The starting design was a 71-residue helical minibinder set against a JAB domain-containing protein from Acetobacteraceae. Every structure and outcome described here was computed, and none was measured in the lab.

The target sequence: MRTRVLVHHAVSESLDLAAGTCSAMPEAGGILLGAYRGADMEVTGRTDPGPGDERQLFSFTRADPLHDAANREAWHASGGTVSYVGEWHTHPWSGVEPSSTDAATWRSETKRCGRPMVFALVAPGEWGLFVVRPRWPRPSISRLVVLEAGDVGVVHG

The starting binder: MSRFEKEMEQFVKKVSSQKTEEKKEEFIKEVAEYLVREGLSEEQREILRRFAEKNPYVKALKELVEELESQ

Structure prediction before any mutation:
Amino acid sequence: MRTRVLVHHAVSESLDLAAGTCSAMPEAGGILLGAYRGADMEVTGRTDPGPGDERQLFSFTRADPLHDAANREAWHASGGTVSYVGEWHTHPWSGVEPSSTDAATWRSETKRCGRPMVFALVAPGEWGLFVVRPRWPRPSISRLVVLEAGDVGVVHG
Amino acid sequence: MSRFEKEMEQFVKKVSSQKTEEKKEEFIKEVAEYLVREGLSEEQREILRRFAEKNPYVKALKELVEELESQ
Repeated sequence: MRTRVLVHHAVSESLDLAAGTCSAMPEAGGILLGAYRGADMEVTGRTDPGPGDERQLFSFTRADPLHDAANREAWHASGGTVSYVGEWHTHPWSGVEPSSTDAATWRSETKRCGRPMVFALVAPGEWGLFVVRPRWPRPSISRLVVLEAGDVGVVHG
Repeated sequence: MSRFEKEMEQFVKKVSSQKTEEKKEEFIKEVAEYLVREGLSEEQREILRRFAEKNPYVKALKELVEELESQ
């Protein structure tokens, strides 16, 4: 059973831009905002790094309060349908494969949230999208591929 | 521990995790070019020297930085 994720064009374009600019730079990242639609998901927004985040050559730690604030605002503005659905970060020095640390973090976050989560890795010139599902004995991680593009965004599955 | 010391510890882990010697060399080259582009402080040079004494990939990084700076 494949989860489909519709990434709105504004988000796809922002990830494309990050892929074009992230090479040989400190890591960047943020949260992904979106909604659940039955077994499927939409990604409608993302946050950018804030001054309180820890951006290092080989790691990104989300610490600025702007990310939680954006989540709360999206939730209130949407009447409870749009919220935090995952995270994105750059791999300025490597490809779109998660490190063991990334995978552990993704599984921990998915276990904490108890619902499917979506993650984007942004490398020089490309980005990849992953879905992580709560599963026993541990959450599963699946790399998604582009299926089609439409008026609203790009469907991954 | 300083930010750069932490970054050198992470550098060692990342270079060691590359699957081939060619990928390790590419990674070292990219990091060296970044460091030359940004410029190293005296503190960062001392940290680089200390790590290079204990790790051959950091030694290669340091030597490449010095080579690029001489151009």

Two helices made the contact, chiefly with the target's loop residues L57, F58 and W93. From the binder's first helix, Q10, F11 and K14 gathered around F58, while R3 and E7 hydrogen-bonded to the target backbone. From its second helix, F27 and V31 touched both F58 and W93, and E30 and Y34 also lay against W93. Each step below mutated the best design so far and was compared with it.

The first step was F27Y, adding a hydroxyl to the binder ring that sat against the target's F58 and W93. The variant ranked worse. The prediction could no longer place the binder reliably, perhaps because a polar group is costly to bury between two aromatic side chains.

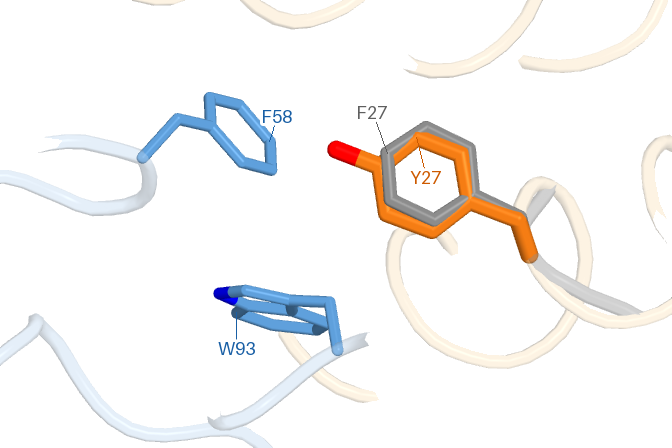
F27Y, laid onto the earlier design's pose beside target F58 and W93, with the old side chain in gray, the new one in orange and target residues in blue. Here and below, any dashes link polar atoms that lie close in one sampled model; only those that persist from model to model count as bonds in the text.

Step two paired E7D with Y34R. The binder's E7 had rested on target L57 and hydrogen-bonded to its backbone, while Y34 covered target A24, L57 and W93. This ranked worse, with no dependable binding arrangement. Aspartate may fall short of that backbone, and arginine puts a charge on a largely nonpolar patch, but either could be responsible.

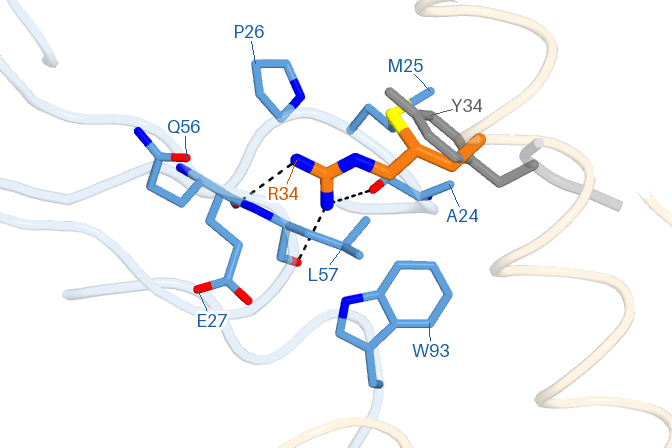
Y34R among target residues including A24, L57 and W93.

Next came F11H, at a binder position whose phenyl ring leaned on target F58. The result ranked worse, and its placement was uncertain. Histidine is smaller and more polar than phenylalanine, so it probably made a poorer partner for that ring.

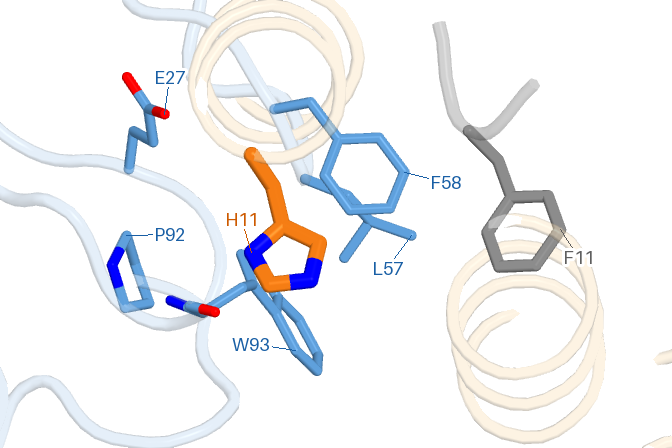
F11H, laid onto the earlier design's pose, with target L57, F58 and W93 among the residues shown.

Step four combined E7M, F11Y, K14R and E30I. In the binder, E7 had contacted target L57, F11 and K14 had flanked F58, and E30 had touched W93. Together the mutations ranked worse, and no convincing complex emerged. Methionine cannot make the glutamate's hydrogen bond to the backbone, though that is only one possible cause among four changes.

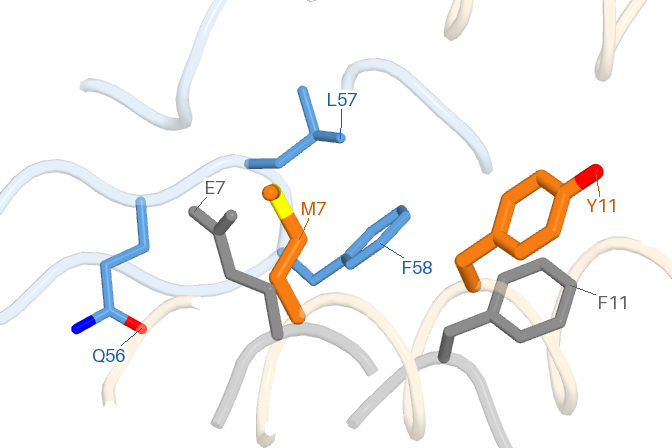
E7M and F11Y near target Q56, L57 and F58.

Step five brought R3L, E7D, E30S and Y34R. The binder's R3 and E7 had bonded to the backbone of target R55 and L57, E30 had lain on W93, and Y34 had spanned A24, L57 and W93. Again the variant ranked worse, without a trustworthy pose. It repeated both mutations of step two, and adding leucine and a small serine did not rescue them.

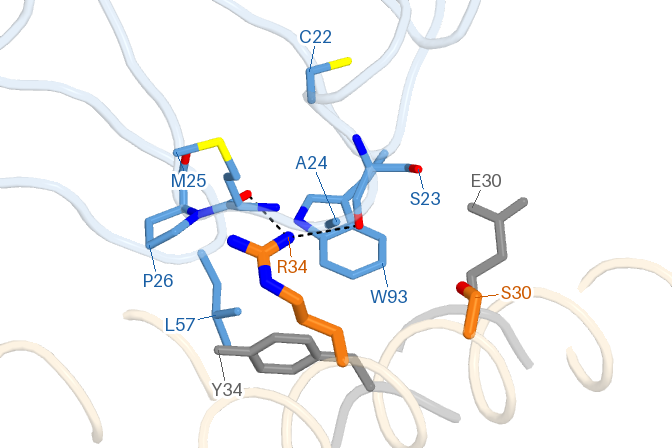
Y34R and E30S, with target residues including A24, L57 and W93.

In step six, F11Y altered the binder ring beside target F58, and Y34D replaced the one over A24, L57 and W93. The pair ranked worse, leaving the binder's position unresolved. A short, charged aspartate seems a poor cover for leucine and tryptophan, although its effect was not tested separately.

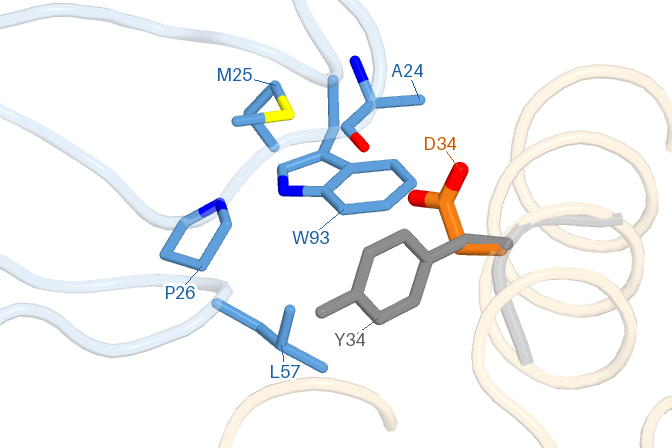
Y34D, laid onto the earlier design's pose, near target A24, L57 and W93.

Step seven tried R3D and K6N near the binder's N-terminus. R3 had hydrogen-bonded to the backbone of target R55, and K6 only grazed Q56. This too ranked worse and gave no reliable pose. Aspartate lacks arginine's reach and hydrogen-bond donors, and it would bring a negative charge near target E54, either of which may have mattered.

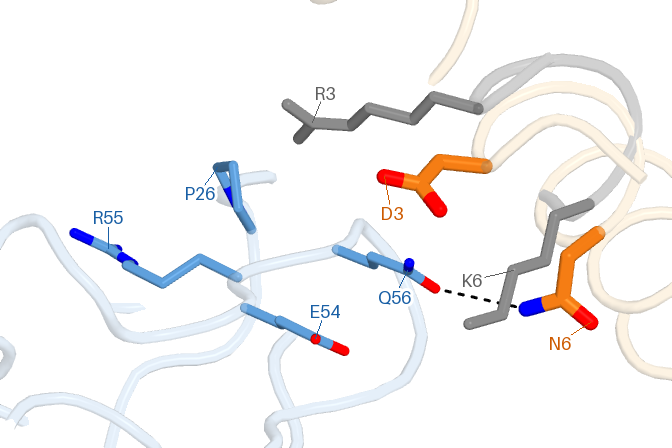
R3D and K6N near target E54, R55 and Q56.

Step eight made Q10E, F27I, V31Y and K59R. The binder's Q10 had touched target F58 and hydrogen-bonded to S59, F27 and V31 had each met F58 and W93, and the binder's K59 had no lasting contact. The combination ranked worse, with no clear way of docking. Shrinking one central side chain while enlarging its neighbor may have spoiled the fit around the target's two rings.

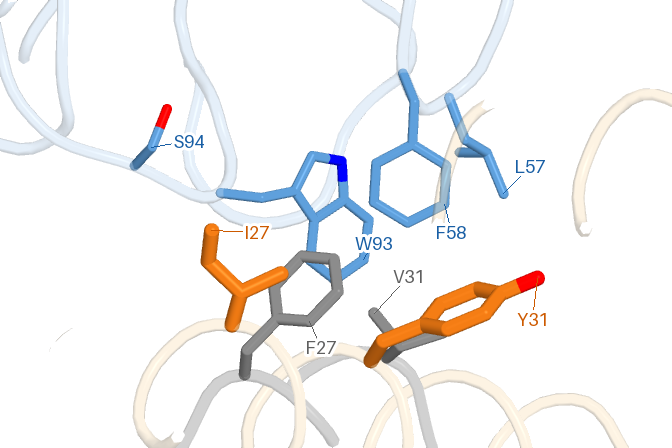
V31Y and F27I, with target L57, F58, W93 and S94.

Step nine was K6I alone, replacing the binder lysine that brushed target Q56. It ranked about the same and was not kept. Isoleucine made equally little contact, while the binder's Q10 lost its hydrogen bond to target S59 and Y34 came off A24. Neither those contacts nor the lysine appeared essential.

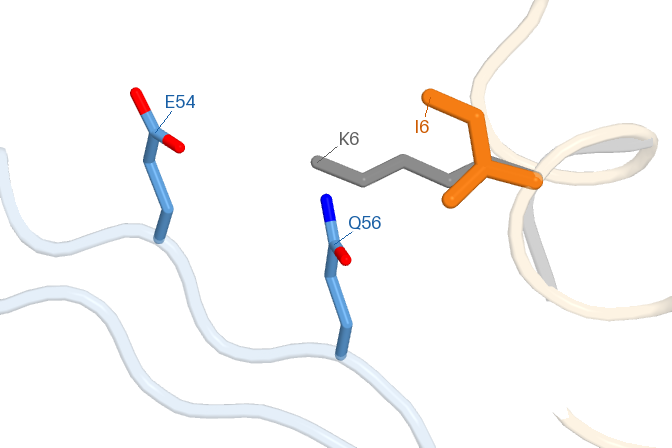
K6I beside target E54 and Q56.

Step ten introduced S17A and E26R, at two binder positions with no consistent target contact. The variant ranked better and became the best design so far, the first to displace the start. Neither new residue engaged the target either. The binder actually gave up the bond from Q10 to target S59, along with contacts from V31 to F58 and Y34 to A24, so the interface does not explain the gain. Alanine favors helices and arginine changes the surface charge, which leaves an indirect effect plausible.

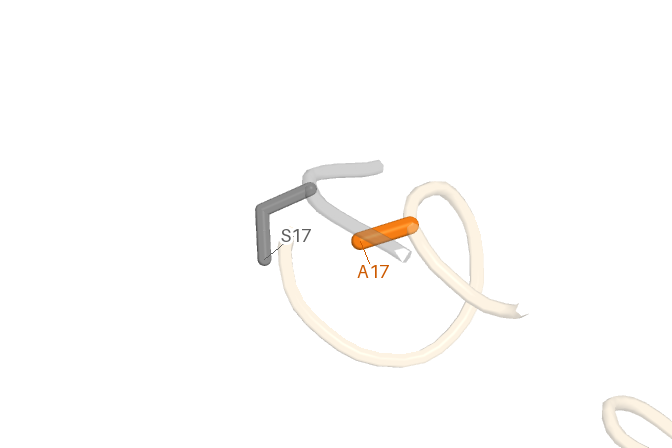
S17A, with no target residue close enough to be drawn.

With those two mutations carried forward, step eleven tested F27M, where the binder's phenylalanine still met target F58 and W93. It ranked worse. Methionine kept the contact with F58 but missed W93, suggesting that in this setting it covered only part of the surface the ring had covered.

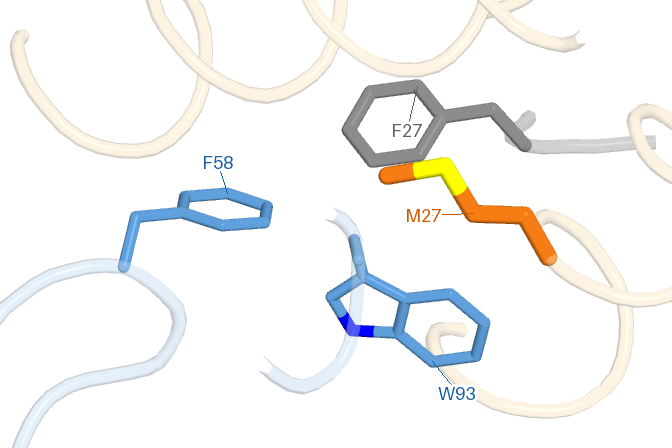
F27M with target F58 and W93.

Step twelve joined R3D to F27L. The binder's R3 now rested on target Q56, and F27 bridged F58 and W93. This ranked far worse, and the model could not settle on a complex. Leucine may not span the two rings, but R3D had also been part of a setback in step seven, so the cause stayed open.

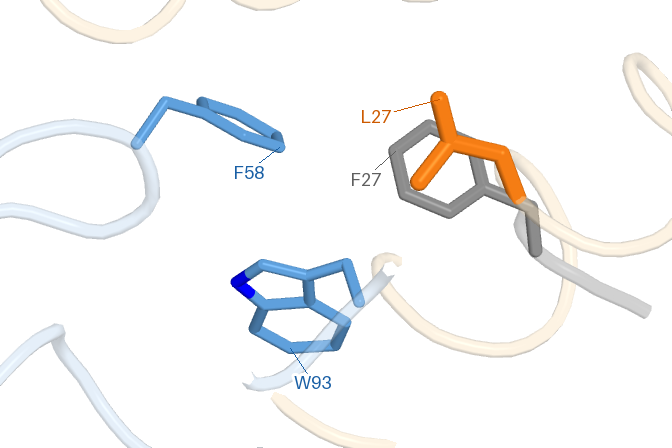
F27L with target F58 and W93.

Step thirteen combined R3Y, F27K, V31L and Y34K. Beforehand, the binder's R3 touched target Q56, F27 touched F58 and W93, V31 touched W93, and Y34 lay on P26 and L57. The outcome ranked far worse, with no credible pose. Exchanging two aromatic residues for lysines likely put too much charge against a hydrophobic surface.

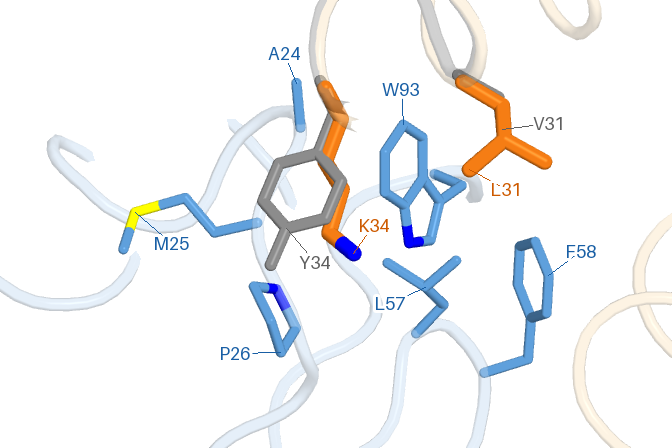
Y34K and V31L, laid onto the earlier design's pose, near target residues including P26, L57 and W93.

Step fourteen made Q10D, F11Y, E30R and L35Y. The binder's Q10 and F11 had sat against target F58 and E30 against W93, while L35 made no regular contact. This set ranked better, and all four mutations were kept. D10 and Y11 stayed on F58, where the binder's E7 joined them. R30 held on to W93 and added a hydrogen bond to target S23, and Y35 reached L57. Extending the interface while preserving its center probably helped, though no single mutation can take the credit. F11Y, present in two earlier setbacks, was evidently acceptable in this company.

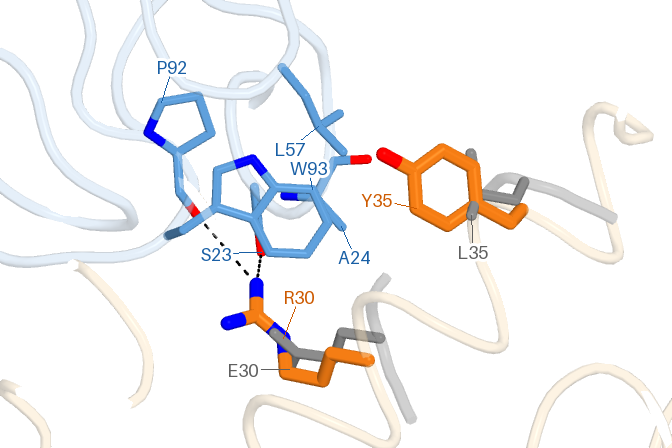
E30R and L35Y, with target residues including S23, L57 and W93.

Step fifteen applied D10E and V31Y, where the binder's aspartate touched target F58 and its valine touched W93. The design ranked far worse and could not be placed with confidence. Tyrosine may be too bulky for the valine's space. However, both this variant and step eight also had glutamate at position 10, so the two effects could not be separated.

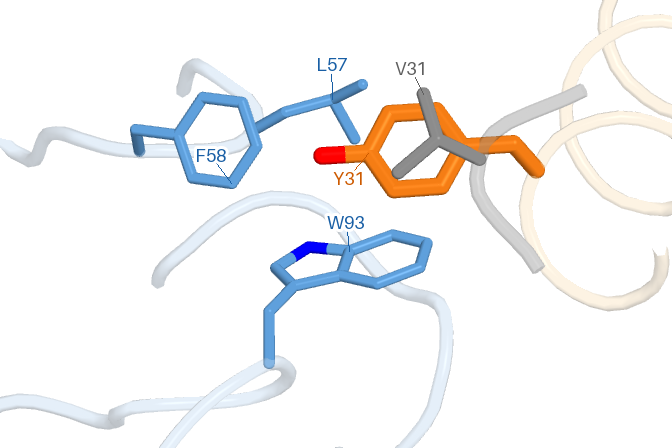
V31Y near target L57, F58 and W93.

Step sixteen tried Y11F and R30I. The binder's Y11 lay on target F58, and R30 both touched W93 and bonded to S23. The pair ranked worse. Phenylalanine still met F58 and isoleucine still met W93, but the hydrogen bond to S23 was gone. Losing that bond, the tyrosine hydroxyl or both may account for the drop.

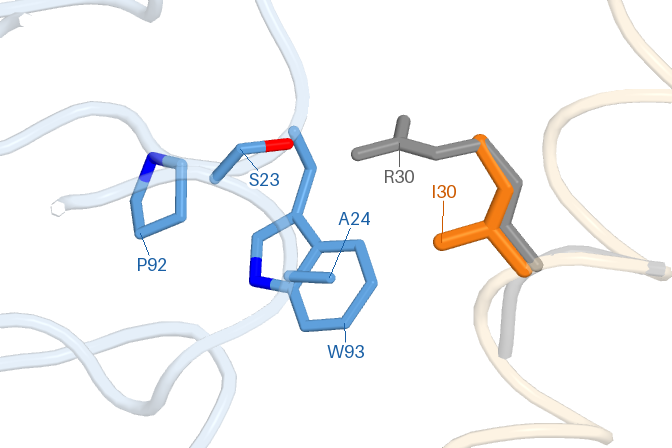
R30I near target S23, A24, P92 and W93.

Step seventeen returned to F27M, now with the mutations of step fourteen around it, and again replaced a binder ring touching target F58 and W93. It ranked far better and became the best design so far. The binder shifted on the target, methionine reached both rings, and the binder's K14 formed a salt bridge with target E27. In exchange, the binder's E7 and R37 lost their hydrogen bonds to the backbone of target L57 and A24, and Y35 left L57. A flexible methionine may have allowed a better seating that depended on the changed neighbors, since the same mutation had ranked worse without them.

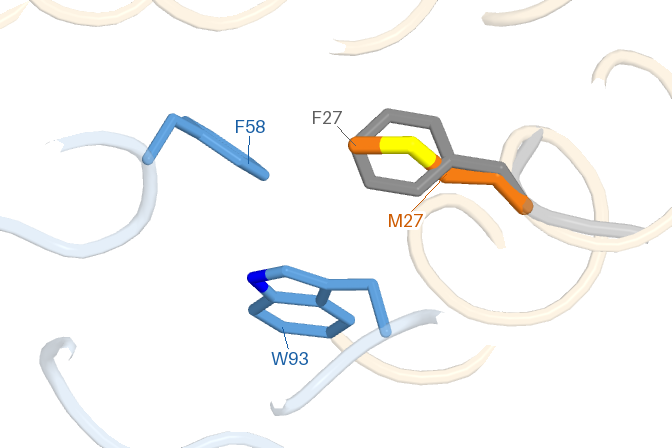
F27M with target F58 and W93, the old binder laid onto the new pose.

Step eighteen was E7V, at a binder glutamate that now lay along target L57 and F58. The variant ranked far worse. Valine touched Q56 and F58 but not L57. Elsewhere the binder picked up contacts from R3 to target Q56, Y34 to P26 and Y35 to L57, but it lost the K14 salt bridge and the contacts from V31 to F58 and Y34 to W93. The short, branched side chain seems to have traded central interactions for less useful ones at the edge.

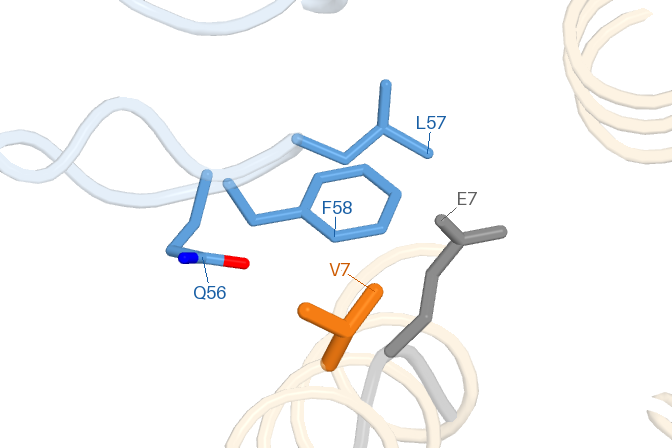
E7V beside target Q56, L57 and F58.

Step nineteen paired Q18L with E33I. The binder's Q18, in a loop, only skimmed target S94, and E33 had no persistent contact. This ranked worse. Leucine still just skimmed S94, isoleucine found no steady partner, and the binder's Y35 regained target L57. These contacts offer no clear explanation, though leaving hydrophobic side chains exposed may have carried a cost.

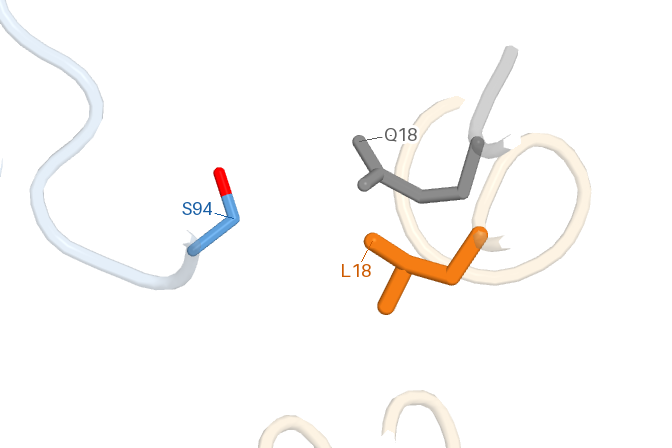
Q18L near target S94.

The best design overall came from step seventeen, carrying Q10D, F11Y, S17A, E26R, F27M, E30R and L35Y. It ranked far better than the start, and its interface was predicted with confidence.

Its sequence: MSRFEKEMEDYVKKVSAQKTEEKKERMIKRVAEYYVREGLSEEQREILRRFAEKNPYVKALKELVEELESQ

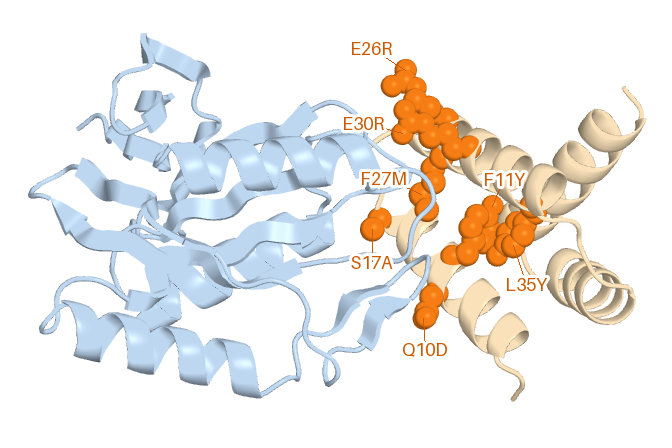
The final complex, with the target in pale blue, the binder in pale orange and the side chains that differ from the start as orange spheres.

For this target, the predictions favor a binder that closely covers L57, F58 and W93. At the center, binder positions 27 and 31 need nonpolar side chains that fit against both F58 and W93. A small valine served at 31, while methionine beat phenylalanine at 27 only once the surrounding residues had changed. Aromatic rings suit binder positions 11 and 34, with Y11 on target F58 and Y34 across L57 and W93.

Around that center, the predictions favor charged residues that also pack. The binder's E7 lay along target L57 and F58, and R30 rested on W93. Its D10 and K14 both touched F58, with D10 hydrogen-bonding to target S59 and K14 pairing with target E27.

The clearest things to avoid, each tested alone, were tyrosine at binder position 27, histidine at 11 and valine at 7. Charges at 27 or 34, tyrosine at 31, aspartate at 3 and added hydrophobic residues on the periphery at 18 and 33 also appeared in designs that ranked worse, but only alongside other mutations, so those warnings are less certain.